# Shaping an antibody Fv against a bacterial thioesterase

A surface that mixes charged and nonpolar side chains poses a chemical problem: a binder must cover the oily groups without leaving polar ones stripped of water and unpaired. This site on a bacterial thioesterase sets arginine, lysine and acidic residues beside leucine, proline and tyrosine.

Target sequence: MFRVTIAVRADDLDPNGHVRGPAYLAYADHARWVCVRAAGIDPADLAARRIGPVNLETTVRFHRELVPGSEVSVSCEFRYSEGKTSRVEQEFRTPDGTLVASVSSVSGLLDLDRRRLLPGPGAYWQELAARPELLGLAPKTT

Starting Fv: VH: QVQLVQSGAEVKKPGASVKVSCKASGYNFTTYMMHWVRQAPGQGLEWMGYIFPKSGTTKYNEKFKGKATMTSDTSASTAYMELSSLRSDDTAVYYCARPLGKYDIPFAYWGQGTTVTVSS VL: DIVMTQSPSTLSASVGDRVTITCKASQSIDDDLAWYQQKPGKAPKLLISDAKKLVSGVPSRFSGSGSGTEFTLTISSLQPDDFATYFCQQLETISRTFGQGTKLEIK

Co-folded model of the target and the binder:
């Protein structure tokens, strides 16, 4: 399972030294982009093709607090529909495997010129990626 | 001018197979999906699936999984759709179609159609 | 699957008439709808994309309207060349479902 390690920043802490709620959204977004890049998709390639992912809905569930000096491992599990949306399920775990938070996101793939979401976004991710298996899609044949 | 030219009509017996070709010209064949659409006699249009010619990646309408196989030959700018284990209810006109643009999914360019007749 | 239902199934009209064909979707498809014209023995021809956008080279007597679940194709003044079967198509999902067709016949 592909995971992204994120070091907790001082700016992400409240006065009690705990990670603020909004920071989890930033960590989740960063992890999603790292995964997309690891699959071989550069944001510049998306820009050149005039398409881009957009978030439509994000839900954060908090299970345990995350304290100063911590690292979190953030997973990304991608799921696709036949319609215009896809989902990403993300788990935040400490190095000992403890689940501290989860994020569920709904996203689309936007045609930037027509300003329309594309149906079946998985088809376009499949075609763009060098390693589509990192995005939950079928591996390319050799 | 974008053109899609399909192979000629076919008459087959039940149990046989048929491979319909669709030769593309006037554009970069690898840039666009190629779709296949069925029209049974006196009936409406039915989407069968697509292929991305560059990678060979396909998506099938569930109704046609196991019946249809879509392939392409990029050196010949040609898409293929093969129907196996033919039955009389596979009798139809089969069209290849290309989207209006890379991301615009209405079918702007169509082949002339290939009539496949299955009779005993 | 999104079901597309056209009405009427058959429409008789005369040259010069204004006609309207309706397409209903089983769920909202916003404006992700296309209209096609098909003559006997010929491949379909794309007329309208995005519910209302006339495709280049299509005569201005054709127009589309609607959004959500109900859409119309209007021909403002029928010409002899317009007697054909018309199909709508939803573009909201990858399955791209077509309506059953409306046959426009000369009266």
């Amino acid at each position: 399972m592909f995971r992204v390690t994120i070091a907790v920043r001082a700016d992400d802490l409240d006065p009690n030294g705990h990670v603020r709620g909004p920071a989890y959204l930033a960590y989740a977004d960063h992890a999603r982009w790292v995964c997309v890049r690891a699959a071989g998709i550069d944001p510049a390639d998306l820009a050149a093709r005039r398409i881009g992912p957009v978030n439509l809905e994000t839900t954060v569930r908090f299970h345990r607090e995350l304290v100063p000096g911590s690292e979190v491992s953030v997973s990304c599990e991608f799921r696709y529909s036949e319609g215009k949306t896809s989902r990403v399920e993300q788990e935040f775990r400490t190095p000992d495997g403890t689940l501290v938070a989860s994020v569920s996101s709904v996203s689309g793939l936007l045609d930037l010129d027509r300003r329309r979401l594309l149906p079946g976004p998985g088809a376009y991710w499949q075609e763009l990626a060098a390693r589509p298996e990192l995005l939950g899609l079928a591996p390319k044949t050799t | 001018q974008v053109q899609l030219v399909q192979s000629g009509a076919e008459v087959k017996k039940p149990g046989a197979s048929v491979k319909v070709s669709c030769k593309a010209s006037g554009y970069n064949f690898t840039t666009y999906m190629m779709h296949w659409v069925r029209q049974a006699p006196g009936q409406g249009l039915e989407w069968m699936g697509y292929i991305f010619p560059k990678s060979g990646t396909t998506k099938y309408n569930e109704k046609f999984k196991g019946k249809a196989t879509m392939t392409s030959d990029t050196s010949a700018s040609t898409a293929y759709m093969e129907l196996s284990s033919l039955r009389s209810d596979d009798t139809a006109v089969y069209y290849c179609a290309r989207p209006l643009g890379k991301y615009d999914i209405p079918f702007a360019y169509w082949g002339q159609g290939t009539t496949v007749t299955v009779s005993s | 699957d999104i079901v597309m239902t056209q009405s009427p199934s058959t429409l008789s009209a005369s040259v010069g008439d204004r006609v309207t064909i309706t397409c209903k979707a089983s769920q909202s498809i916003d404006d992700d709808l296309a209209w096609y014209q098909q003559k006997p023995g010929k491949a379909p021809k794309l007329l309208i994309s995005d519910a209302k956008k006339l495709v280049s080279g299509v005569p201005s007597r054709f127009s589309g309207s609607g959004s959500g679940t109900e859409f119309t194709l209007t021909i403002s003044s029928l010409q002899p060349d317009d007697f054909a079967t018309y199909f709508c198509q939803q573009l909201e999902t990858i399955s791209r479902t077509f309506g059953q067709g409306t046959k426009l016949e000369i009266k």

All structures and shifts in binding described here come from computation, not experiment. Numbering is sequential along each chain. Binder residues are marked heavy or light, and unmarked residues belong to the target. Each round starts from the baseline, the best design so far.

## Heavy T57V and Y103N

Heavy Thr57 in CDR-H2 grazes Gln126 and Glu127, while heavy Tyr103 in CDR-H3 lies against Arg49, Ile51, Leu118 and Tyr124. What happens with valine and asparagine in their places?

The predicted effect is positive, and both changes enter the baseline. Heavy Val57 rests against Glu127. Heavy Asn103 still touches Leu118 and Tyr124, and hydrogen-bonds to the side chain and backbone of Arg49. These bonds may repay the loss of the ring, though neither change is tested alone.

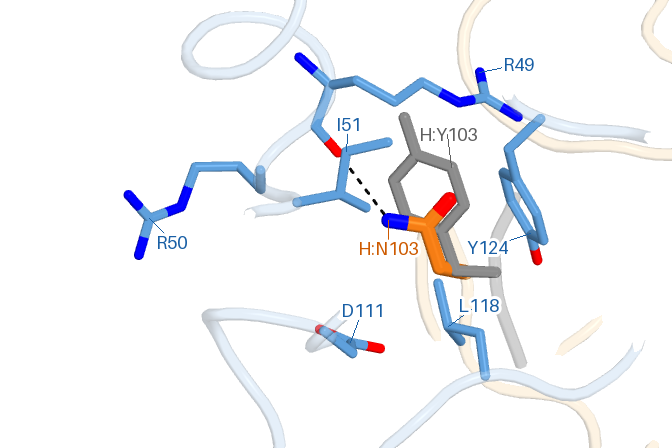
Heavy Y103N, old side chain gray and new orange, with target residues including Arg49, Leu118 and Tyr124 in blue. Each close-up shows one of several predicted models, with close polar atoms joined by dashes; a bond that most other predictions lack is treated as absent in the text.

## Light R96F

Light Arg96 in CDR-L3 only just reaches Pro119. How does phenylalanine fare here?

The modelled interface improves greatly, and the change is kept. Light Phe96 settles against Pro119, and light Thr93 gains hydrogen bonds to the backbone of Glu82 and Gly83. An aromatic face probably suits the proline ring better than a charge that is costly to bury.

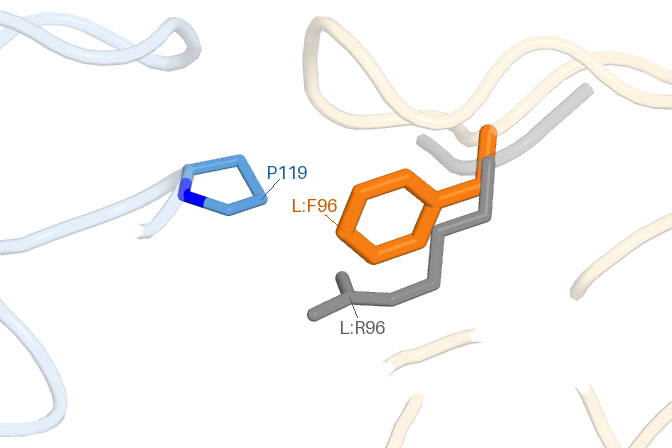
Light R96F beside Pro119.

## Heavy V57N and T58A

Heavy Val57 now contacts Gln126 and Glu127, while heavy Thr58 has no lasting target contact. What do asparagine and alanine, respectively, do?

The predicted effect is about neutral, so the baseline stands. Heavy Asn57 hydrogen-bonds to Glu127, and heavy Ala58 stays out of contact. Trading packing for a hydrogen bond seems an even exchange here.

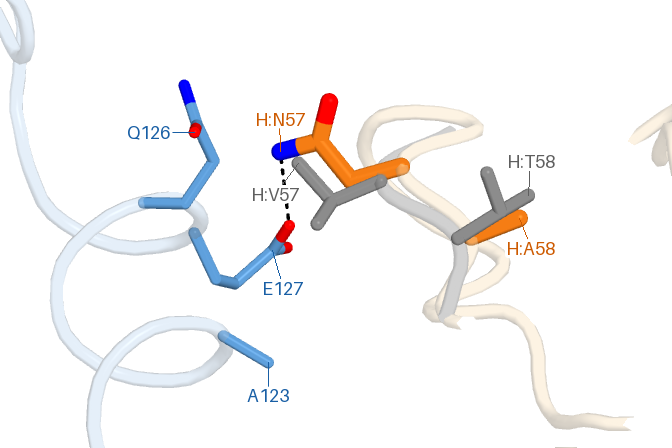
Heavy V57N and T58A, with Ala123, Gln126 and Glu127.

## Heavy F52L and light L91I

Heavy Phe52 in CDR-H2 spans Arg49, Ala123, Tyr124 and Glu127. Light Leu91 in CDR-L3 brushes Lys84 and Pro119. What follows when they become leucine and isoleucine?

The modelled interface deteriorates, and both are discarded. Heavy Leu52 retains only Glu127, while light Ile91 skims Pro119. Losing the broad aromatic surface is the likelier cause, although the changes are not separated.

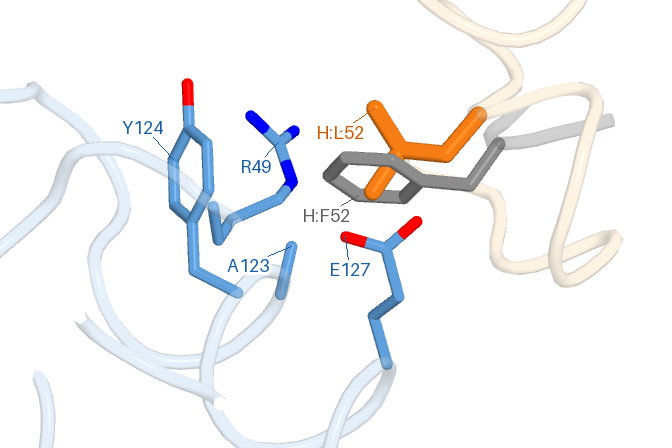
Heavy F52L among Arg49, Ala123, Tyr124 and Glu127.

## Heavy K102R

Heavy Lys102 in CDR-H3 makes marginal contact with Arg49. Does arginine behave differently?

The modelled interface holds about level, and lysine stays. Heavy Arg102 leans on Arg50, but repulsion between their positive charges may cancel the added packing.

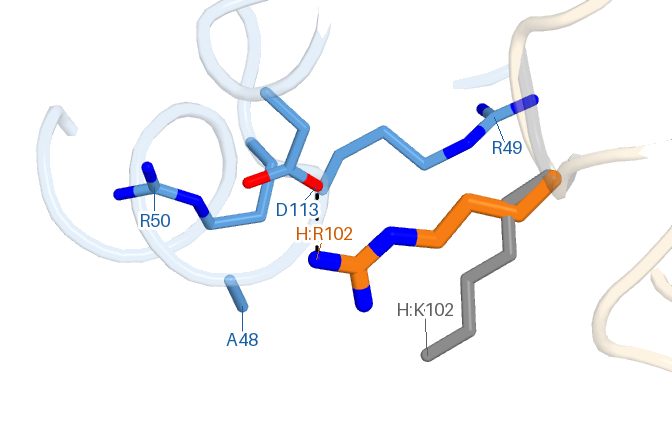
Heavy K102R near Ala48, Arg49, Arg50 and Asp113.

## Heavy P99V

Heavy Pro99 in CDR-H3 has no persistent partner on the target. What does valine bring?

Its predicted effect is negligible, and the baseline keeps proline. Heavy Val99 finds no partner either. Heavy Asn103 gains hydrogen bonds and heavy Phe52 loses Arg49, apparently with little net consequence.

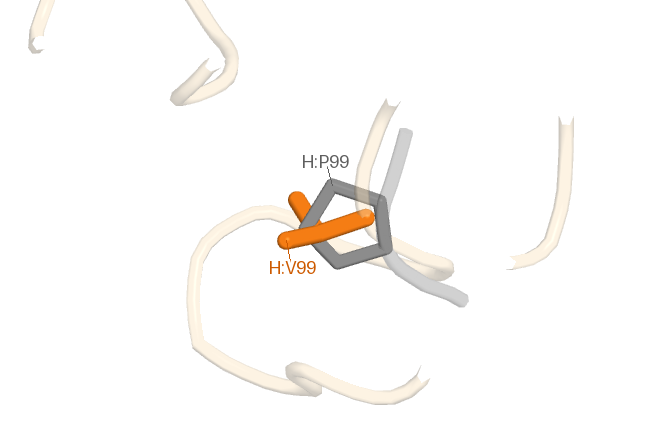
Heavy P99V, with no target residue close enough to draw.

## Heavy N103G and light I94V

Heavy Asn103 bonds to Arg49 and touches Asp111 and Leu118. Light Ile94 in CDR-L3 lies against Glu82, their backbones hydrogen-bonded. What if they become glycine and valine?

Together they have a negative predicted effect, and neither is retained. Heavy Gly103 loses the Arg49 bonds and scarcely meets the target, whereas light Val94 preserves the Glu82 backbone bond. This suggests that the missing asparagine side chain is the main cost.

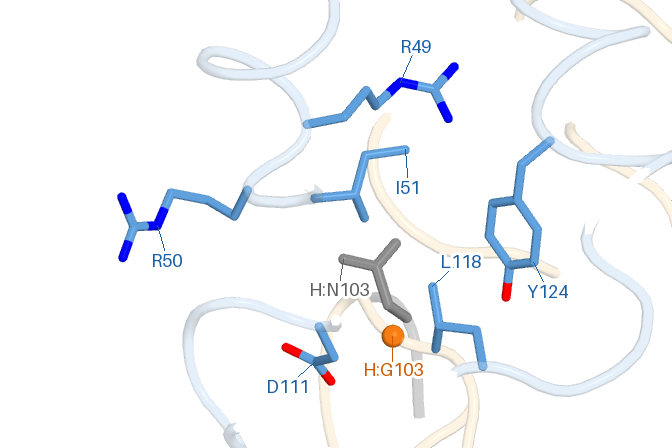
Heavy N103G, with Arg49, Asp111, Leu118 and Tyr124.

## Heavy T58A

Heavy Thr58 in CDR-H2 makes no sustained contact with the target. What does alanine do on its own?

The modelled interface is essentially unchanged, as is the baseline. Alanine also stays clear of the target, which probably explains the indifference.

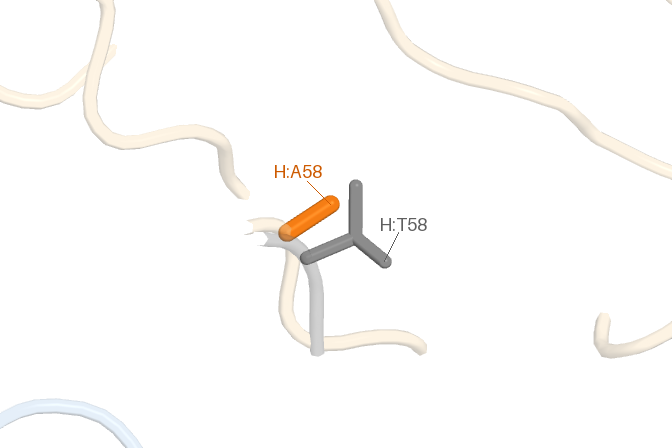
Heavy T58A, with no target residue within drawing range.

## Light I94V

Light Ile94 holds Glu82 through packing and a backbone bond. How does valine fare alone?

The predicted effect is roughly neutral, and isoleucine remains. Light Val94 keeps both interactions and adds Pro119, while light Thr93 loses its bonds to the target backbone. That tolerance points to heavy N103G as the source of the earlier pair's loss.

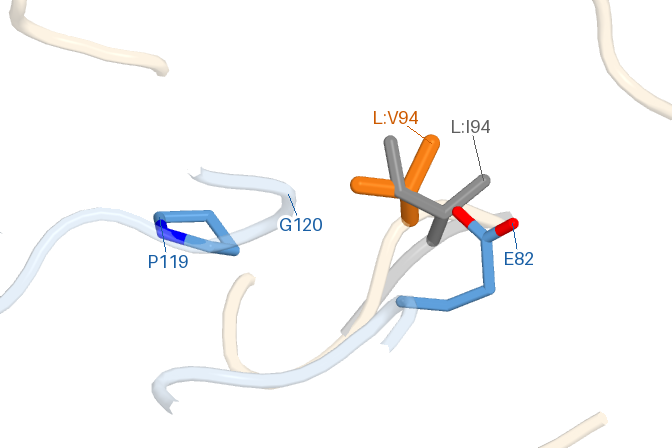
Light I94V beside Glu82, Pro119 and Gly120.

## Heavy D104P

Heavy Asp104 in CDR-H3 sits against Arg114 and forms a salt bridge with it. What comes of substituting proline?

The modelled interface deteriorates sharply, so aspartate stays. Heavy Pro104 contacts Tyr124 instead, and heavy Asn103 and light Thr93 lose their bonds to the target backbone. Proline's rigid ring may distort the loop, which could matter more than the lost salt bridge.

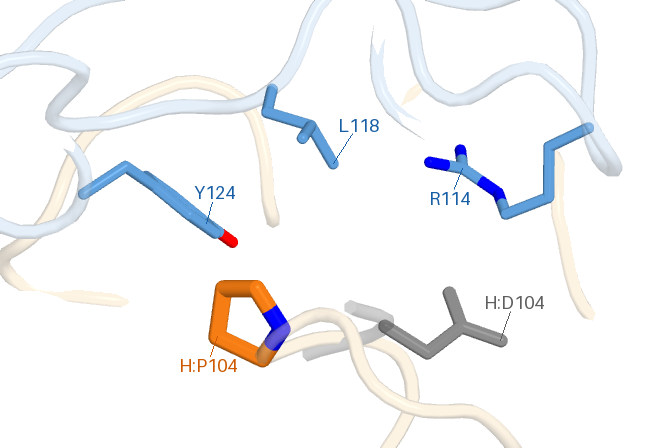
Heavy D104P, with Arg114, Leu118 and Tyr124.

## Heavy I105H and P106L

In CDR-H3, heavy Ile105 rests on Pro119, and heavy Pro106 has no regular target contact. How do histidine and leucine compare?

This round's predicted effect is positive, and the pair joins the baseline. Heavy His105 keeps Pro119 and hydrogen-bonds to Tyr124, as does the backbone of heavy Asn103. Heavy Leu106 grazes Arg114, and heavy Asp104 loses its salt bridge. Closer engagement of Tyr124 plausibly outweighs that loss, but either change could be responsible.

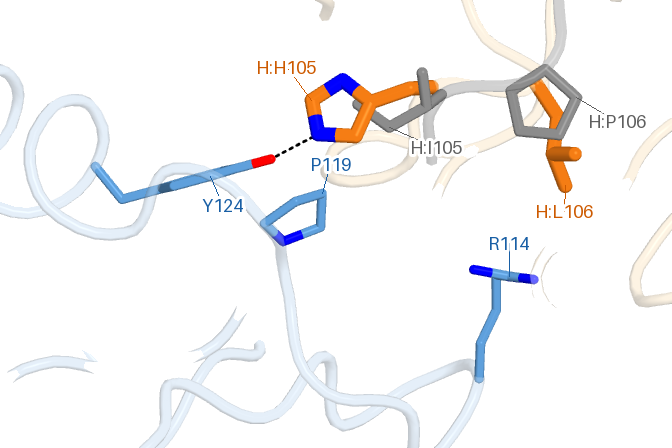
Heavy I105H and P106L near Arg114, Pro119 and Tyr124.

## Heavy N103D and L106I

Heavy Asn103 now bonds to Arg49 and Tyr124 and contacts Ile51 and Leu118, while heavy Leu106 brushes Arg114. What results from aspartate and isoleucine?

The modelled interface deteriorates, leaving the baseline as it is. Heavy Asp103 forms a salt bridge with Arg49 but gives up that residue's backbone, along with Ile51 and Leu118. Heavy Ile106 still brushes Arg114. Aspartate's side chain cannot donate a hydrogen bond as asparagine's does, a likely cause that this pair does not isolate.

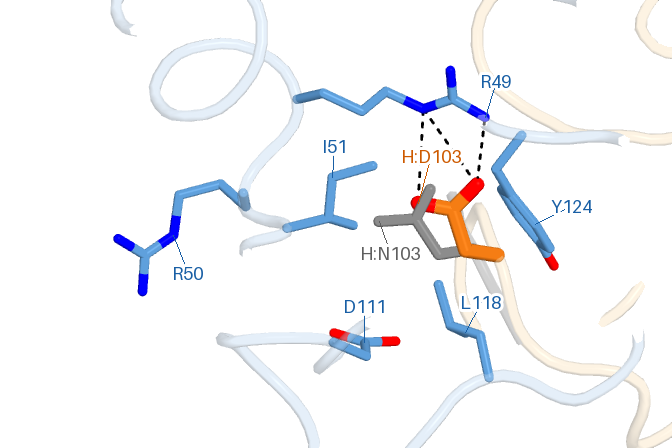
Heavy N103D among Arg49, Ile51, Leu118 and Tyr124.

## Heavy D104Y and light D32T

Heavy Asp104 touches Arg114 and lies near the similarly charged Asp111. Light Asp32 in CDR-L1 forms salt bridges with Lys84 and Arg116. What happens with tyrosine and threonine, respectively?

The predicted effect is strongly negative, and both aspartates remain. Heavy Tyr104 removes the like-charge pairing and still meets Arg114, but light Thr32 hardly reaches its partners. The lost salt bridges probably dominate, though tyrosine's bulk may contribute.

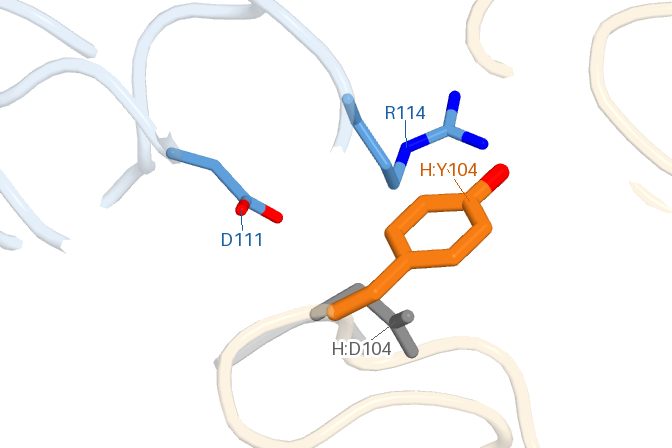
Heavy D104Y beside Asp111 and Arg114.

## Heavy V57N and N103E

Heavy Val57 lies against Gln126 and Glu127, and heavy Asn103 engages Arg49, Ile51, Leu118 and Tyr124. What if they become asparagine and glutamate?

With this pair the modelled interface deteriorates, and the baseline holds. Heavy Asn57 again bonds to Glu127. Heavy Glu103 preserves the packing and forms a salt bridge with Arg49, yet lacks the bond to its backbone. Since heavy V57N appears neutral on an earlier baseline, glutamate is the likelier cause.

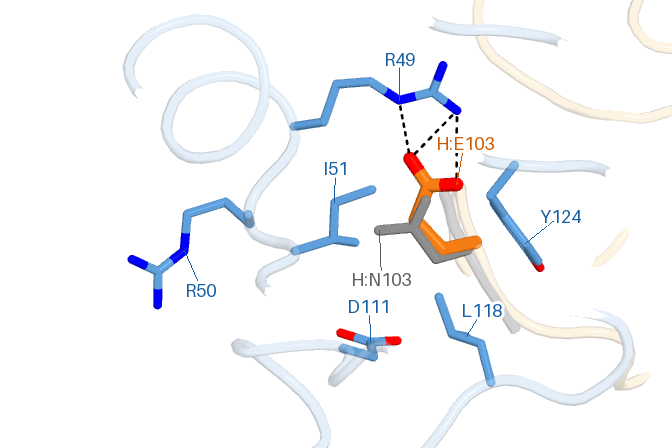
Heavy N103E, with Arg49, Ile51, Leu118 and Tyr124.

## What this target wants from a binder

The best design carries heavy T57V, Y103N, I105H and P106L with light R96F, and its modelled interface improves greatly over the start.

Final Fv: VH: QVQLVQSGAEVKKPGASVKVSCKASGYNFTTYMMHWVRQAPGQGLEWMGYIFPKSGVTKYNEKFKGKATMTSDTSASTAYMELSSLRSDDTAVYYCARPLGKNDHLFAYWGQGTTVTVSS VL: DIVMTQSPSTLSASVGDRVTITCKASQSIDDDLAWYQQKPGKAPKLLISDAKKLVSGVPSRFSGSGSGTEFTLTISSLQPDDFATYFCQQLETISFTFGQGTKLEIK

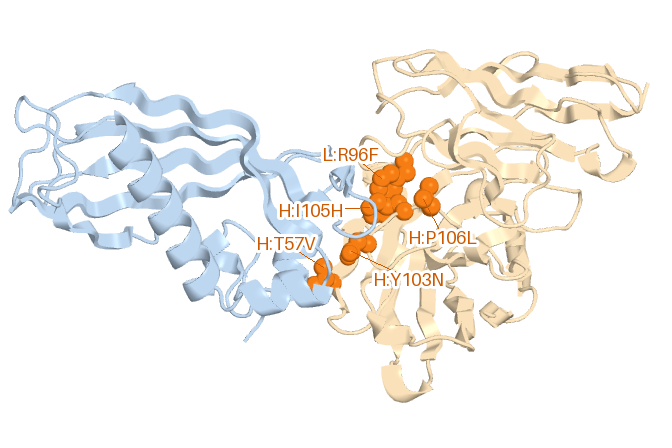
The whole final complex, target pale blue and binder pale orange, with side chains that differ from the start as orange spheres.

The predictions favor aromatic rings at light 96, against Pro119, and probably at heavy 52, across Ala123, Tyr124 and Glu127. In CDR-H3 they favor side chains that combine packing with hydrogen bonding: heavy Asn103 for Arg49 and its backbone, and heavy His105, tested only alongside heavy Leu106, for Pro119 and Tyr124. Acidic light Asp31, Asp32, Asp50 and Glu92 meet the basic Lys84, Arg114 and Arg116, while heavy Lys59, light Thr93 and light Ile94 hold Glu82.

The predictions argue against proline at heavy 104 and, from paired changes, against glycine or an acid at heavy 103, leucine at heavy 52, and replacing heavy Asp104 and light Asp32 together. Here a new salt bridge is not expected to make up for every hydrogen bond it displaces.